# Fitting an antibody Fv to Killer protein

The surface this antibody covered on Killer protein, from Enterobacteriaceae, ran from the N-terminal segment into a helix bearing basic side chains and leucines. Alongside lay a charged loop and strands mixing acidic and hydrophobic residues.

Target sequence: MIMNFRHKGLRDLFLLGKTSGVIPTQVKRLRHRLAVIDAACCLADIDMPGYRLHPLSGDRDGIWAISVSGNWRITFEFVNGDAYILDYEDYH

Starting Fv: VH: QVQLVQSGAEVKKPGASVKVSCKAFGYTFIIYLMHWVRQAPGQGLEWVGWINPYNGRTNYAQKFQGRVTMTRDTSISTAYMELSRLRSDDTAVYYCAREPTGDLGLDIWGQGTMVTVSS VL: DIQMTQSPSSVSASVGDRVTIACRASESSRRGVNWYQQRPGKAPQLLIYASSNLQSGVPSRFSGSGSGTDFTLTINSLQPEDFATYYCQQGRVTHWTFGGGTKLEIK

Here is the predicted structure of the unmutated complex.
């Protein structure tokens, strides 16, 4: 399950259904990805086609990322079947 | 406006249980984790655990596993902490405190609830 | 698990002094630390979040810095209301840890 968020826009989208804190064209993709992360029991459950699930490295070791659209990613920590500190980032 | 109001002081005997309440005002209760932190007289802060008010999931410090239960009632924006099989070293002020985003601290604290365990 | 070592455990200072309080995490991390002030008989109050950001309403004489394992809280030009106990803290989803505290006393 998703436990908490770094990104307030993702938090409000997931918990309250508010879209004002995210890119409008990505709302449907974000909702679907958040639902997959929330339902997941393990990382393999998040390894969906097109998500490009991968670990980050260096000073971001222990963080996972999935693709949303273009350079945009959802990042999170995943511990014992639960997802934490979800963030929404533009990779440049 | 944003505040956490806790239930009043409790005096208990060893072996009893105590249930402390924490009512939230001025914000959307379900979007913030609620932590419980205690402080024995003259001592530092000790983390007890947290509850996610949205889904009811909990995480407890290992020291309190099996003795603490955290619950919430979202209809009245209230979190609860129950500590069972009380002993004298459980004498402390118990605080609730909210976490607005992960790892960015506890921004609003309740006033604290003194729990005294004496024979 | 992260251990937070805070030093000194107490410090005596005068109004107008500059004080620096240190906090060390047992592991290097991209995580910052949070700093709290607790006045006698009161609940703790958040001063600094993510190492260096002042919480709303906190005077600018407070500042935080550091990264990796070493973090500091600095109070410039102490005021009478600053005599309190200060705690550092780092949170993880499964492990929340406070430092042991630093009591700041009037000299």
């Amino acid at each position: 399950m998703i436990m908490n968020f770094r990104h307030k826009g993702l938090r409000d989208l997931f918990l309250l259904g508010k879209t004002s804190g995210v890119i409008p064209t990505q709302v449907k993709r974000l909702r679907h990805r958040l639902a997959v992360i929330d339902a997941a029991c393990c990382l393999a459950d998040i390894d969906m086609p097109g998500y490009r699930l991968h670990p980050l490295s260096g000073d971001r070791d222990g963080i996972w990322a999935i693709s949303v659209s273009g350079n945009w990613r959802i990042t999170f920590e995943f511990v014992n079947g639960d997802a934490y500190i979800l963030d929404y980032e533009d990779y440049h | 406006q944003v505040q956490l109001v806790q239930s009043g002081a409790e005096v208990k005997k060893p072996g009893a249980s105590v249930k402390v309440s924490c009512k939230a005002f001025g914000y959307t209760f379900i979007i913030y984790l609620m932590h419980w932190v205690r402080q024995a007289p003259g001592q530092g802060l000790e983390w007890v655990g947290w509850i996610n008010p949205y889904n009811g999931r909990t995480n407890y410090a290992q020291k309190f596993q099996g003795r603490v239960t955290m619950t919430r009632d979202t209809s009245i924006s209230t979190a609860y902490m129950e500590l069972s099989r009380l002993r004298s070293d459980d004498t402390a002020v118990y605080y609730c405190a909210r976490e607005p985003t992960g790892d960015l601290g506890l921004d609003i604290w309740g006033q604290g609830t003194m729990v005294t365990v004496s024979s | 698990d992260i251990q937070m070592t805070q030093s000194p455990s107490s410090v005596s200072a005068s109004v107008g002094d500059r004080v620096t309080i240190a906090c060390r995490a047992s592991e290097s991390s991209r995580r910052g630390v949070n700093w709290y002030q607790q006045r006698p008989g009161k609940a703790p109050q958040l001063l600094i979040y993510a190492s260096s950001n002042l919480q709303s309403g906190v005077p600018s004489r407070f500042s935080g810095s550091g990264s990796g394992t070493d973090f500091t809280l600095t109070i410039n030009s102490l005021q009478p209301e600053d005599f309190a106990t200060y705690y550092c803290q780092q949170g993880r989803v499964t492990h929340w840890t406070f430092g042991g505290g630093t009591k700041l006393e009037i000299k």

All structures and binding outcomes described here were predicted by computer, and none was measured. The prefixes H: and L: mark the antibody's heavy and light chains, while unprefixed residues belong to the target. Numbering is sequential along each chain. Each candidate was built from, and compared with, the working design, the best one up to that point.

## The heavy chain and the target's N-terminal segment

Against the starting Fv, H:G102→K was predicted to lose heavily on binding. The glycine, in CDR-H3, had formed a backbone-to-backbone hydrogen bond with F5, whereas the lysine variant could not be placed reliably on the target. Such a bond draws two main chains close together, which may have left little room for a side chain. Glycine stayed.

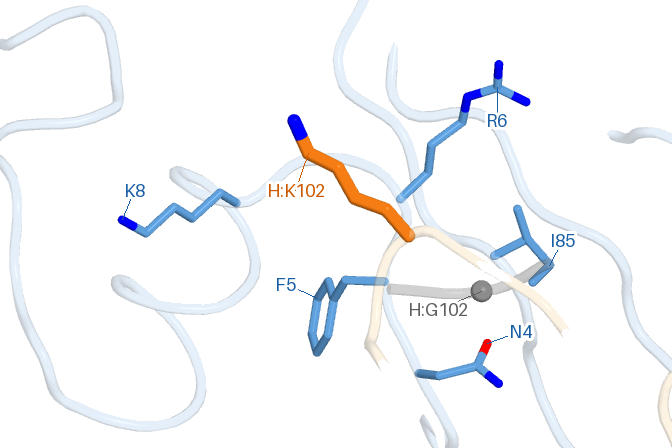
H:G102→K near N4, F5, R6, K8 and I85, with the old side chain gray, the new one orange and target residues blue. The close-ups each come from a single predicted structure, whose polar contacts are dashed; the text counts only contacts that most of the models share.

Once H:R57→E was in place, the Fv was expected to bind far more loosely. This CDR-H2 arginine had rested against M1 and M3 and formed a salt bridge with D82. Glutamate gave no dependable complex, plausibly because it set one negative charge beside another, and it was dropped.

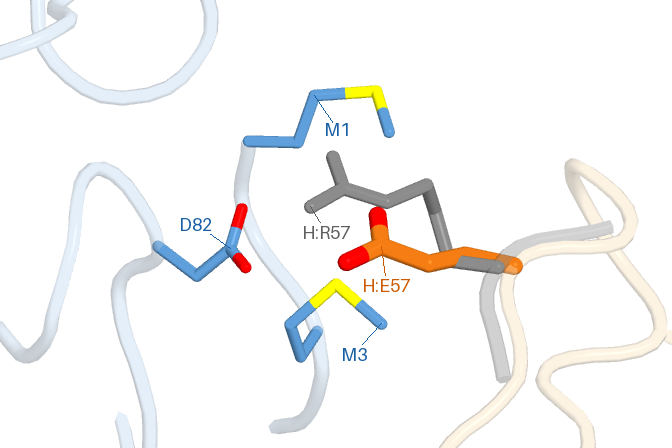
H:R57→E beside the target's M1, M3 and D82.

Grafting H:W50→V onto the working design loosened its predicted grip. The tryptophan, also in CDR-H2, had lain against M3 and Y84. With valine the binding geometry became uncertain, perhaps because so short a side chain could not span the gap to the target. Tryptophan was retained.

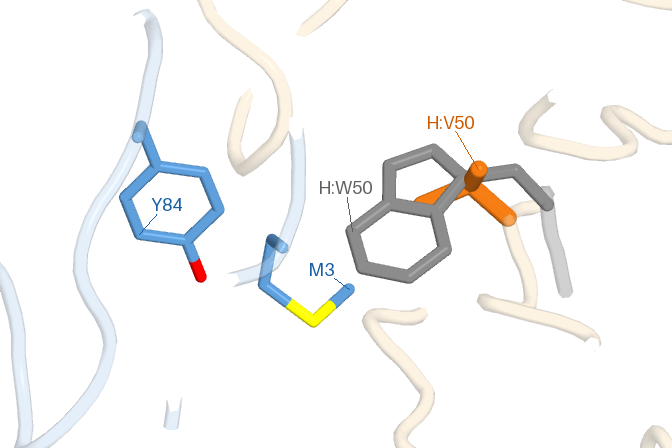
H:W50→V with the target's M3 and Y84.

Against the working design, H:N52→D lost by a wide margin on computed binding and was discarded. The CDR-H2 asparagine had hydrogen-bonded to the backbone of M3, and no trustworthy arrangement emerged with aspartate. The two are nearly the same shape, so the likely cost lay in exchanging a neutral hydrogen-bond donor for a negative charge.

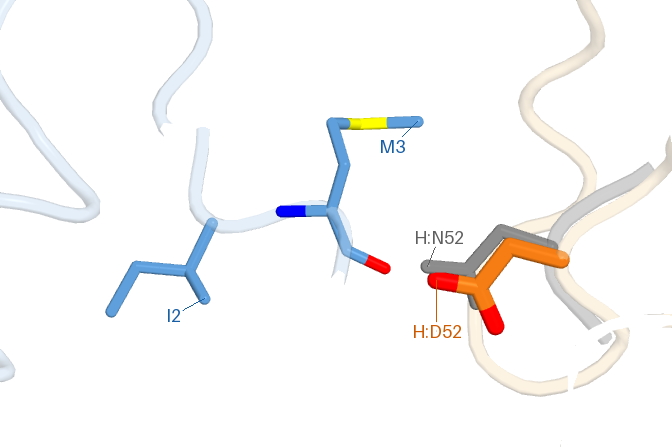
H:N52→D next to the target's I2 and M3.

Once H:R57→M was introduced, modelled binding was much weaker, and the Fv had no well-defined position on the target. Methionine offers a long hydrophobic chain but cannot form a salt bridge with D82. Together with the glutamate result, this suggested that avoiding repulsion was not enough and that arginine's charged tip contributed. Arginine stayed.

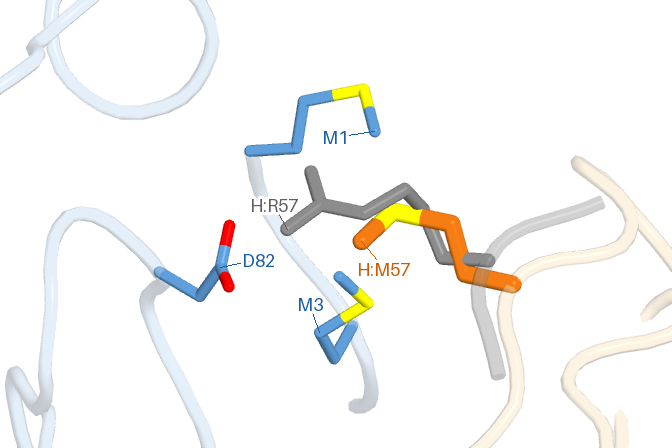
H:R57→M among the target's M1, M3 and D82.

Grafting H:Y54→G, H:G102→Y and L:V93→L onto the working design greatly weakened its predicted hold. The original residues had touched L15, bonded to the F5 backbone and leaned on Y84, respectively. The new complex was too uncertain to interpret. Crowding at H:102 would fit the earlier lysine result, but the blame could not be assigned, and all three were dropped.

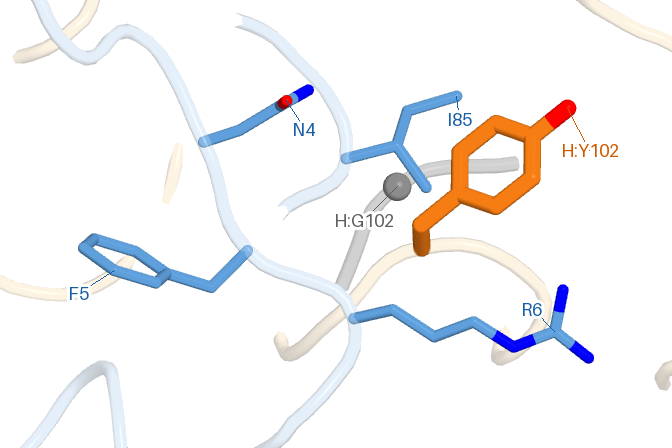
H:G102→Y near the target's N4, F5, R6 and I85.

## The strands, the helix and the N-terminal tip

Against the working design, L:R31→Y won on predicted binding. The CDR-L1 arginine had made a salt bridge with E77. Tyrosine still engaged E77, through a hydrogen bond, and also settled against R6 and I85. Elsewhere, L:V93 reached E77, L:T94 met Y84, and the H:P100 backbone bonded to R11. A ring with a polar tip apparently suited this mixed patch better than a charge did, and the mutation was carried forward.

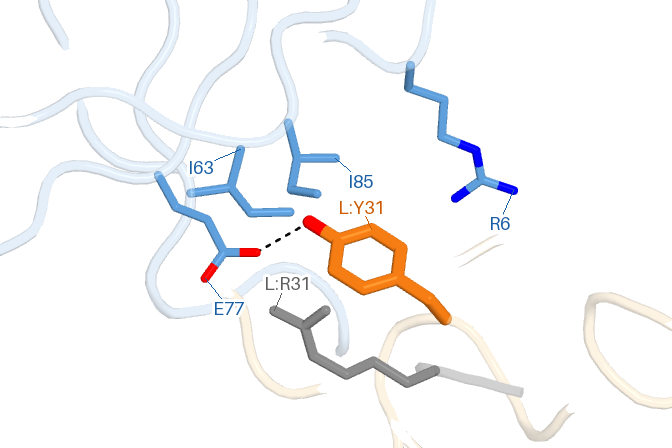
L:R31→Y with the target's R6, I63, E77 and I85.

Once H:T28→V, H:Y32→L and H:Y54→H were made together, the Fv was predicted to bind more tightly. Their own contacts hardly changed: H:28 still grazed L16, H:32 grazed R11, and H:54 lay against L15. H:T101 gained packing and a hydrogen bond with R11, while the H:P100 bond to R11 disappeared, as did the contacts of H:L104 with R6 and L:V93 with E77. The benefit may have been indirect, and no single mutation could be credited. All three entered the working design.

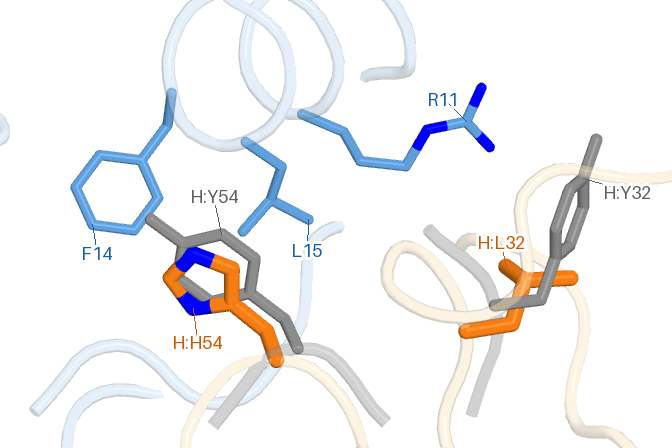
H:Y54→H and H:Y32→L by the target's R11, F14 and L15.

Grafting H:N55→L onto the working design left its computed grip about the same. In CDR-H2, asparagine had touched M1, and leucine touched both M1 and M3. H:L32 also closed on R11 and L:R30 on E77, but H:R57 lost contact with M1. The gains and the loss may have cancelled, and asparagine was kept.

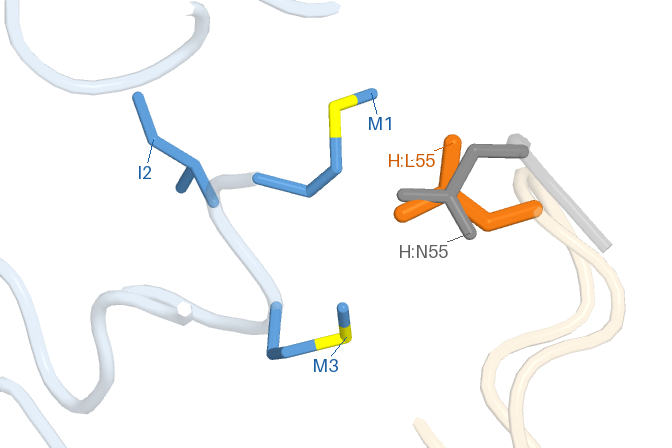
H:N55→L beside the target's M1, I2 and M3.

Against the working design, the combination of H:I31→V, H:R57→K and L:Y31→M fell far behind on predicted binding. Valine preserved the contacts with R11, L15 and L16, and lysine preserved those with M1 and M3 along with the D82 salt bridge. Methionine, however, found no stable partner where tyrosine had engaged E77 and I85, and L:T94 came away from Y84. That made the light-chain mutation the most visible suspect, though it was not tested alone. None was kept.

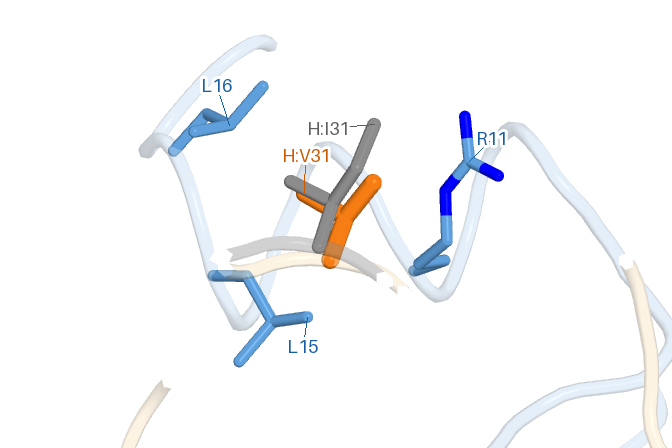
H:I31→V facing the target's R11, L15 and L16.

## The basic patch and the charged loop

Once H:T101→D was in place, the Fv was expected to bind much more loosely. The CDR-H3 threonine had nestled among F5, R6, K8 and R11, hydrogen-bonding to R11. Aspartate only skimmed them, and new contacts with R6 from H:L104 and the H:G102 backbone did not compensate. An acid looks attractive amid basic residues, but stripping water from a carboxylate is costly, which may explain why threonine fared better. The mutation was rejected.

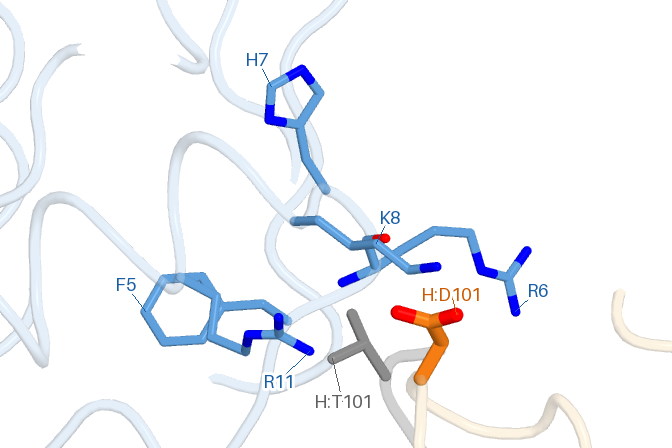
H:T101→D amid the target's F5, R6, H7, K8 and R11.

Grafting L:R30→H onto the working design loosened its modelled grip. By this stage the CDR-L1 arginine hydrogen-bonded to the backbones of D59 and D61, touched I63 and formed a salt bridge with E77. Histidine kept the loop contacts and added packing against R60 and D61, while L:Y31 gained R6 and L:V93 gained E77. The salt bridge was gone, however, and probably outweighed those additions. Arginine remained.

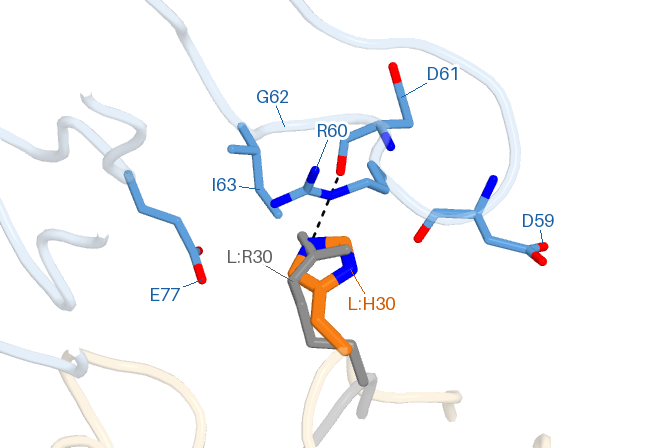
L:R30→H with the target's D59 to I63 loop and E77.

Against the working design, H:I31→R, H:L33→K and L:R30→L together lost heavily on predicted binding and were set aside. In CDR-H1, isoleucine had covered R11, L15 and L16 and leucine had touched N4, while the light-chain arginine had held the loop and E77. No reliable complex was obtained. Positive charge near R11 and the removal of polar bonds at L:30 were both plausible causes, but they could not be separated.

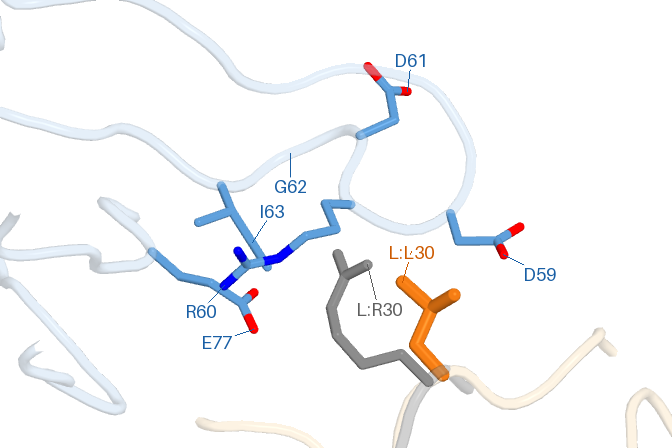
L:R30→L, laid onto the earlier design's pose, with the target's D59 to I63 loop and E77.

## Around Y84 and R11

Once H:W50→F was introduced, the Fv was computed to bind more tightly. Phenylalanine gave up tryptophan's contact with M3 but stayed against Y84. H:N59 now hydrogen-bonded to Y84 and H:N55 to the I2 backbone, and L:V93 regained E77. Given the loss with valine, this position seemed to need an aromatic ring, with the smaller ring perhaps letting its neighbours settle closer. This candidate became the working design.

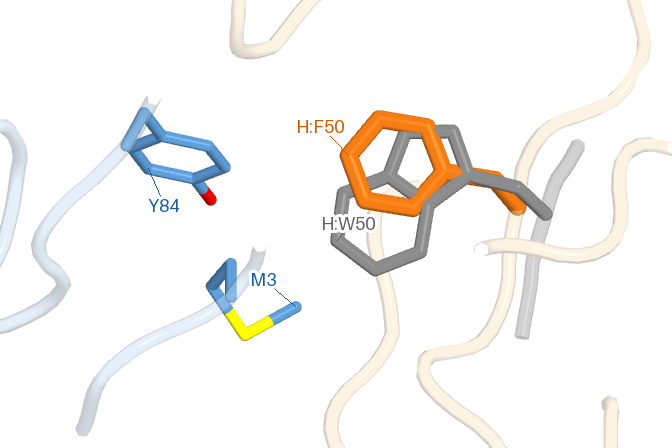
H:W50→F with the target's M3 and Y84.

Grafting H:L32→W onto the working design weakened its predicted hold. Leucine had only brushed R11, whereas tryptophan pressed against it, and the hydrogen bond from H:T101 to R11 vanished. The bulky ring may thus have gained its contact at the expense of a more useful one. Leucine stayed.

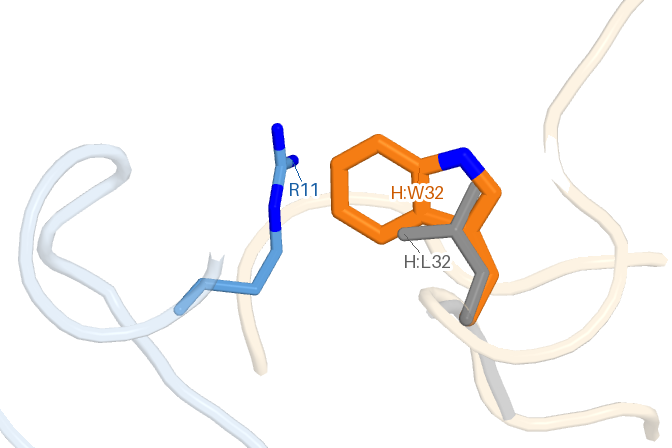
H:L32→W beside the target's R11.

Against the working design, the set H:N52→D, H:N59→F and H:T101→E was expected to bind far worse. Aspartate still touched M3 but no longer bonded to its backbone. Phenylalanine replaced the hydrogen bond to Y84 with glancing contact at N80 and Y84. Of threonine's partners, glutamate retained only K8. The result echoed the earlier losses with acids at H:52 and H:101, though each mutation's share was unknown. All were dropped.

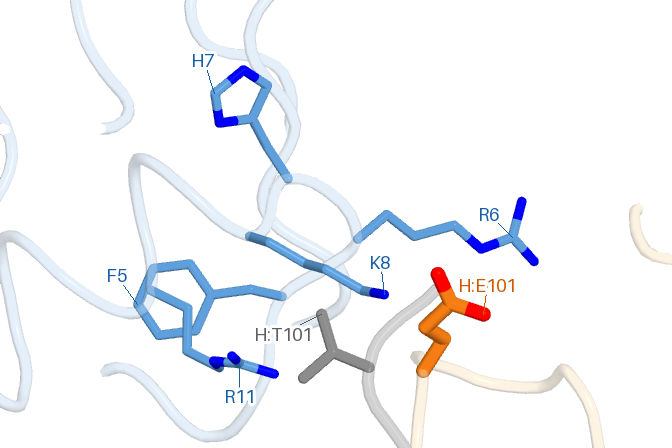
H:T101→E near the target's F5, R6, H7, K8 and R11.

Once L:V93→G was made, predicted binding was looser. The CDR-L3 valine had sat against E77, Y84 and I85, while glycine scarcely reached Y84. The hydrogen bonds from H:N59 to Y84 and from H:N55 to the I2 backbone also disappeared, although H:N52 picked up a bond to that backbone. Valine, which was kept, may have helped seat both chains.

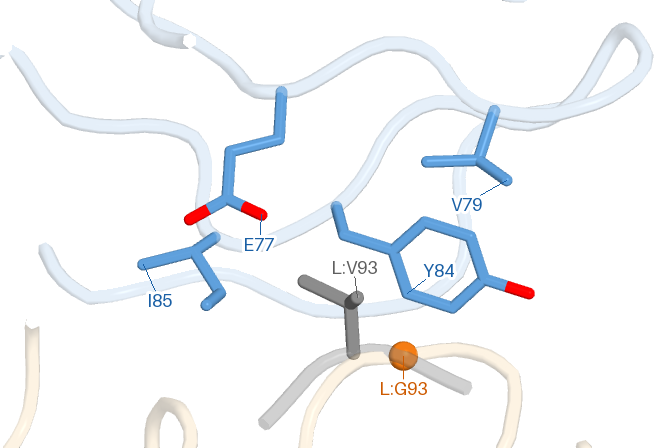
L:V93→G with the target's E77, V79, Y84 and I85.

## The interface as a whole

The best design overall carried L:R31→Y, H:T28→V, H:Y32→L, H:Y54→H and H:W50→F, and was predicted to bind far better than the starting Fv.

Final Fv: VH: QVQLVQSGAEVKKPGASVKVSCKAFGYVFIILLMHWVRQAPGQGLEWVGFINPHNGRTNYAQKFQGRVTMTRDTSISTAYMELSRLRSDDTAVYYCAREPTGDLGLDIWGQGTMVTVSS VL: DIQMTQSPSSVSASVGDRVTIACRASESSRYGVNWYQQRPGKAPQLLIYASSNLQSGVPSRFSGSGSGTDFTLTINSLQPEDFATYYCQQGRVTHWTFGGGTKLEIK

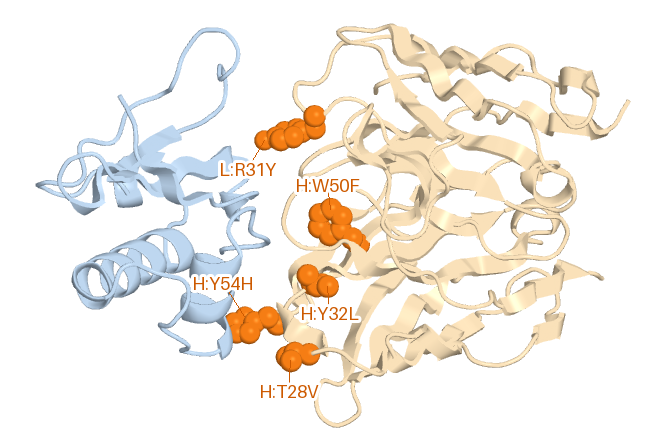
The final complex, with the target pale blue, the Fv pale orange and side chains that differ from the start as orange spheres.

Along the target's N-terminal segment, the predictions favored backbone recognition by a neutral amide at H:52, glycine at H:102, and an arginine at H:57 that lay against M1 and M3 while pairing with D82. At the helix, the best design used hydrophobic H:I31 over L15 and L16, a ring at H:54 against L15, and small, polar H:T101 bonded to R11.

Around Y84, they favored a compact aromatic at H:50 and valine at L:93, accompanied by a hydrogen bond from H:N59. Near E77, they favored tyrosine at L:31, which combined packing with a hydrogen bond, and arginine at L:30, which linked E77 to the loop backbone.

They argued against acids at H:52, H:57 and H:101, even beside basic target residues, against large side chains at H:102 or tryptophan at H:32, and against cutting H:50 down to valine or L:93 to glycine. Added packing tended not to pay when it cost an existing hydrogen bond or salt bridge and supplied no polar bond in return.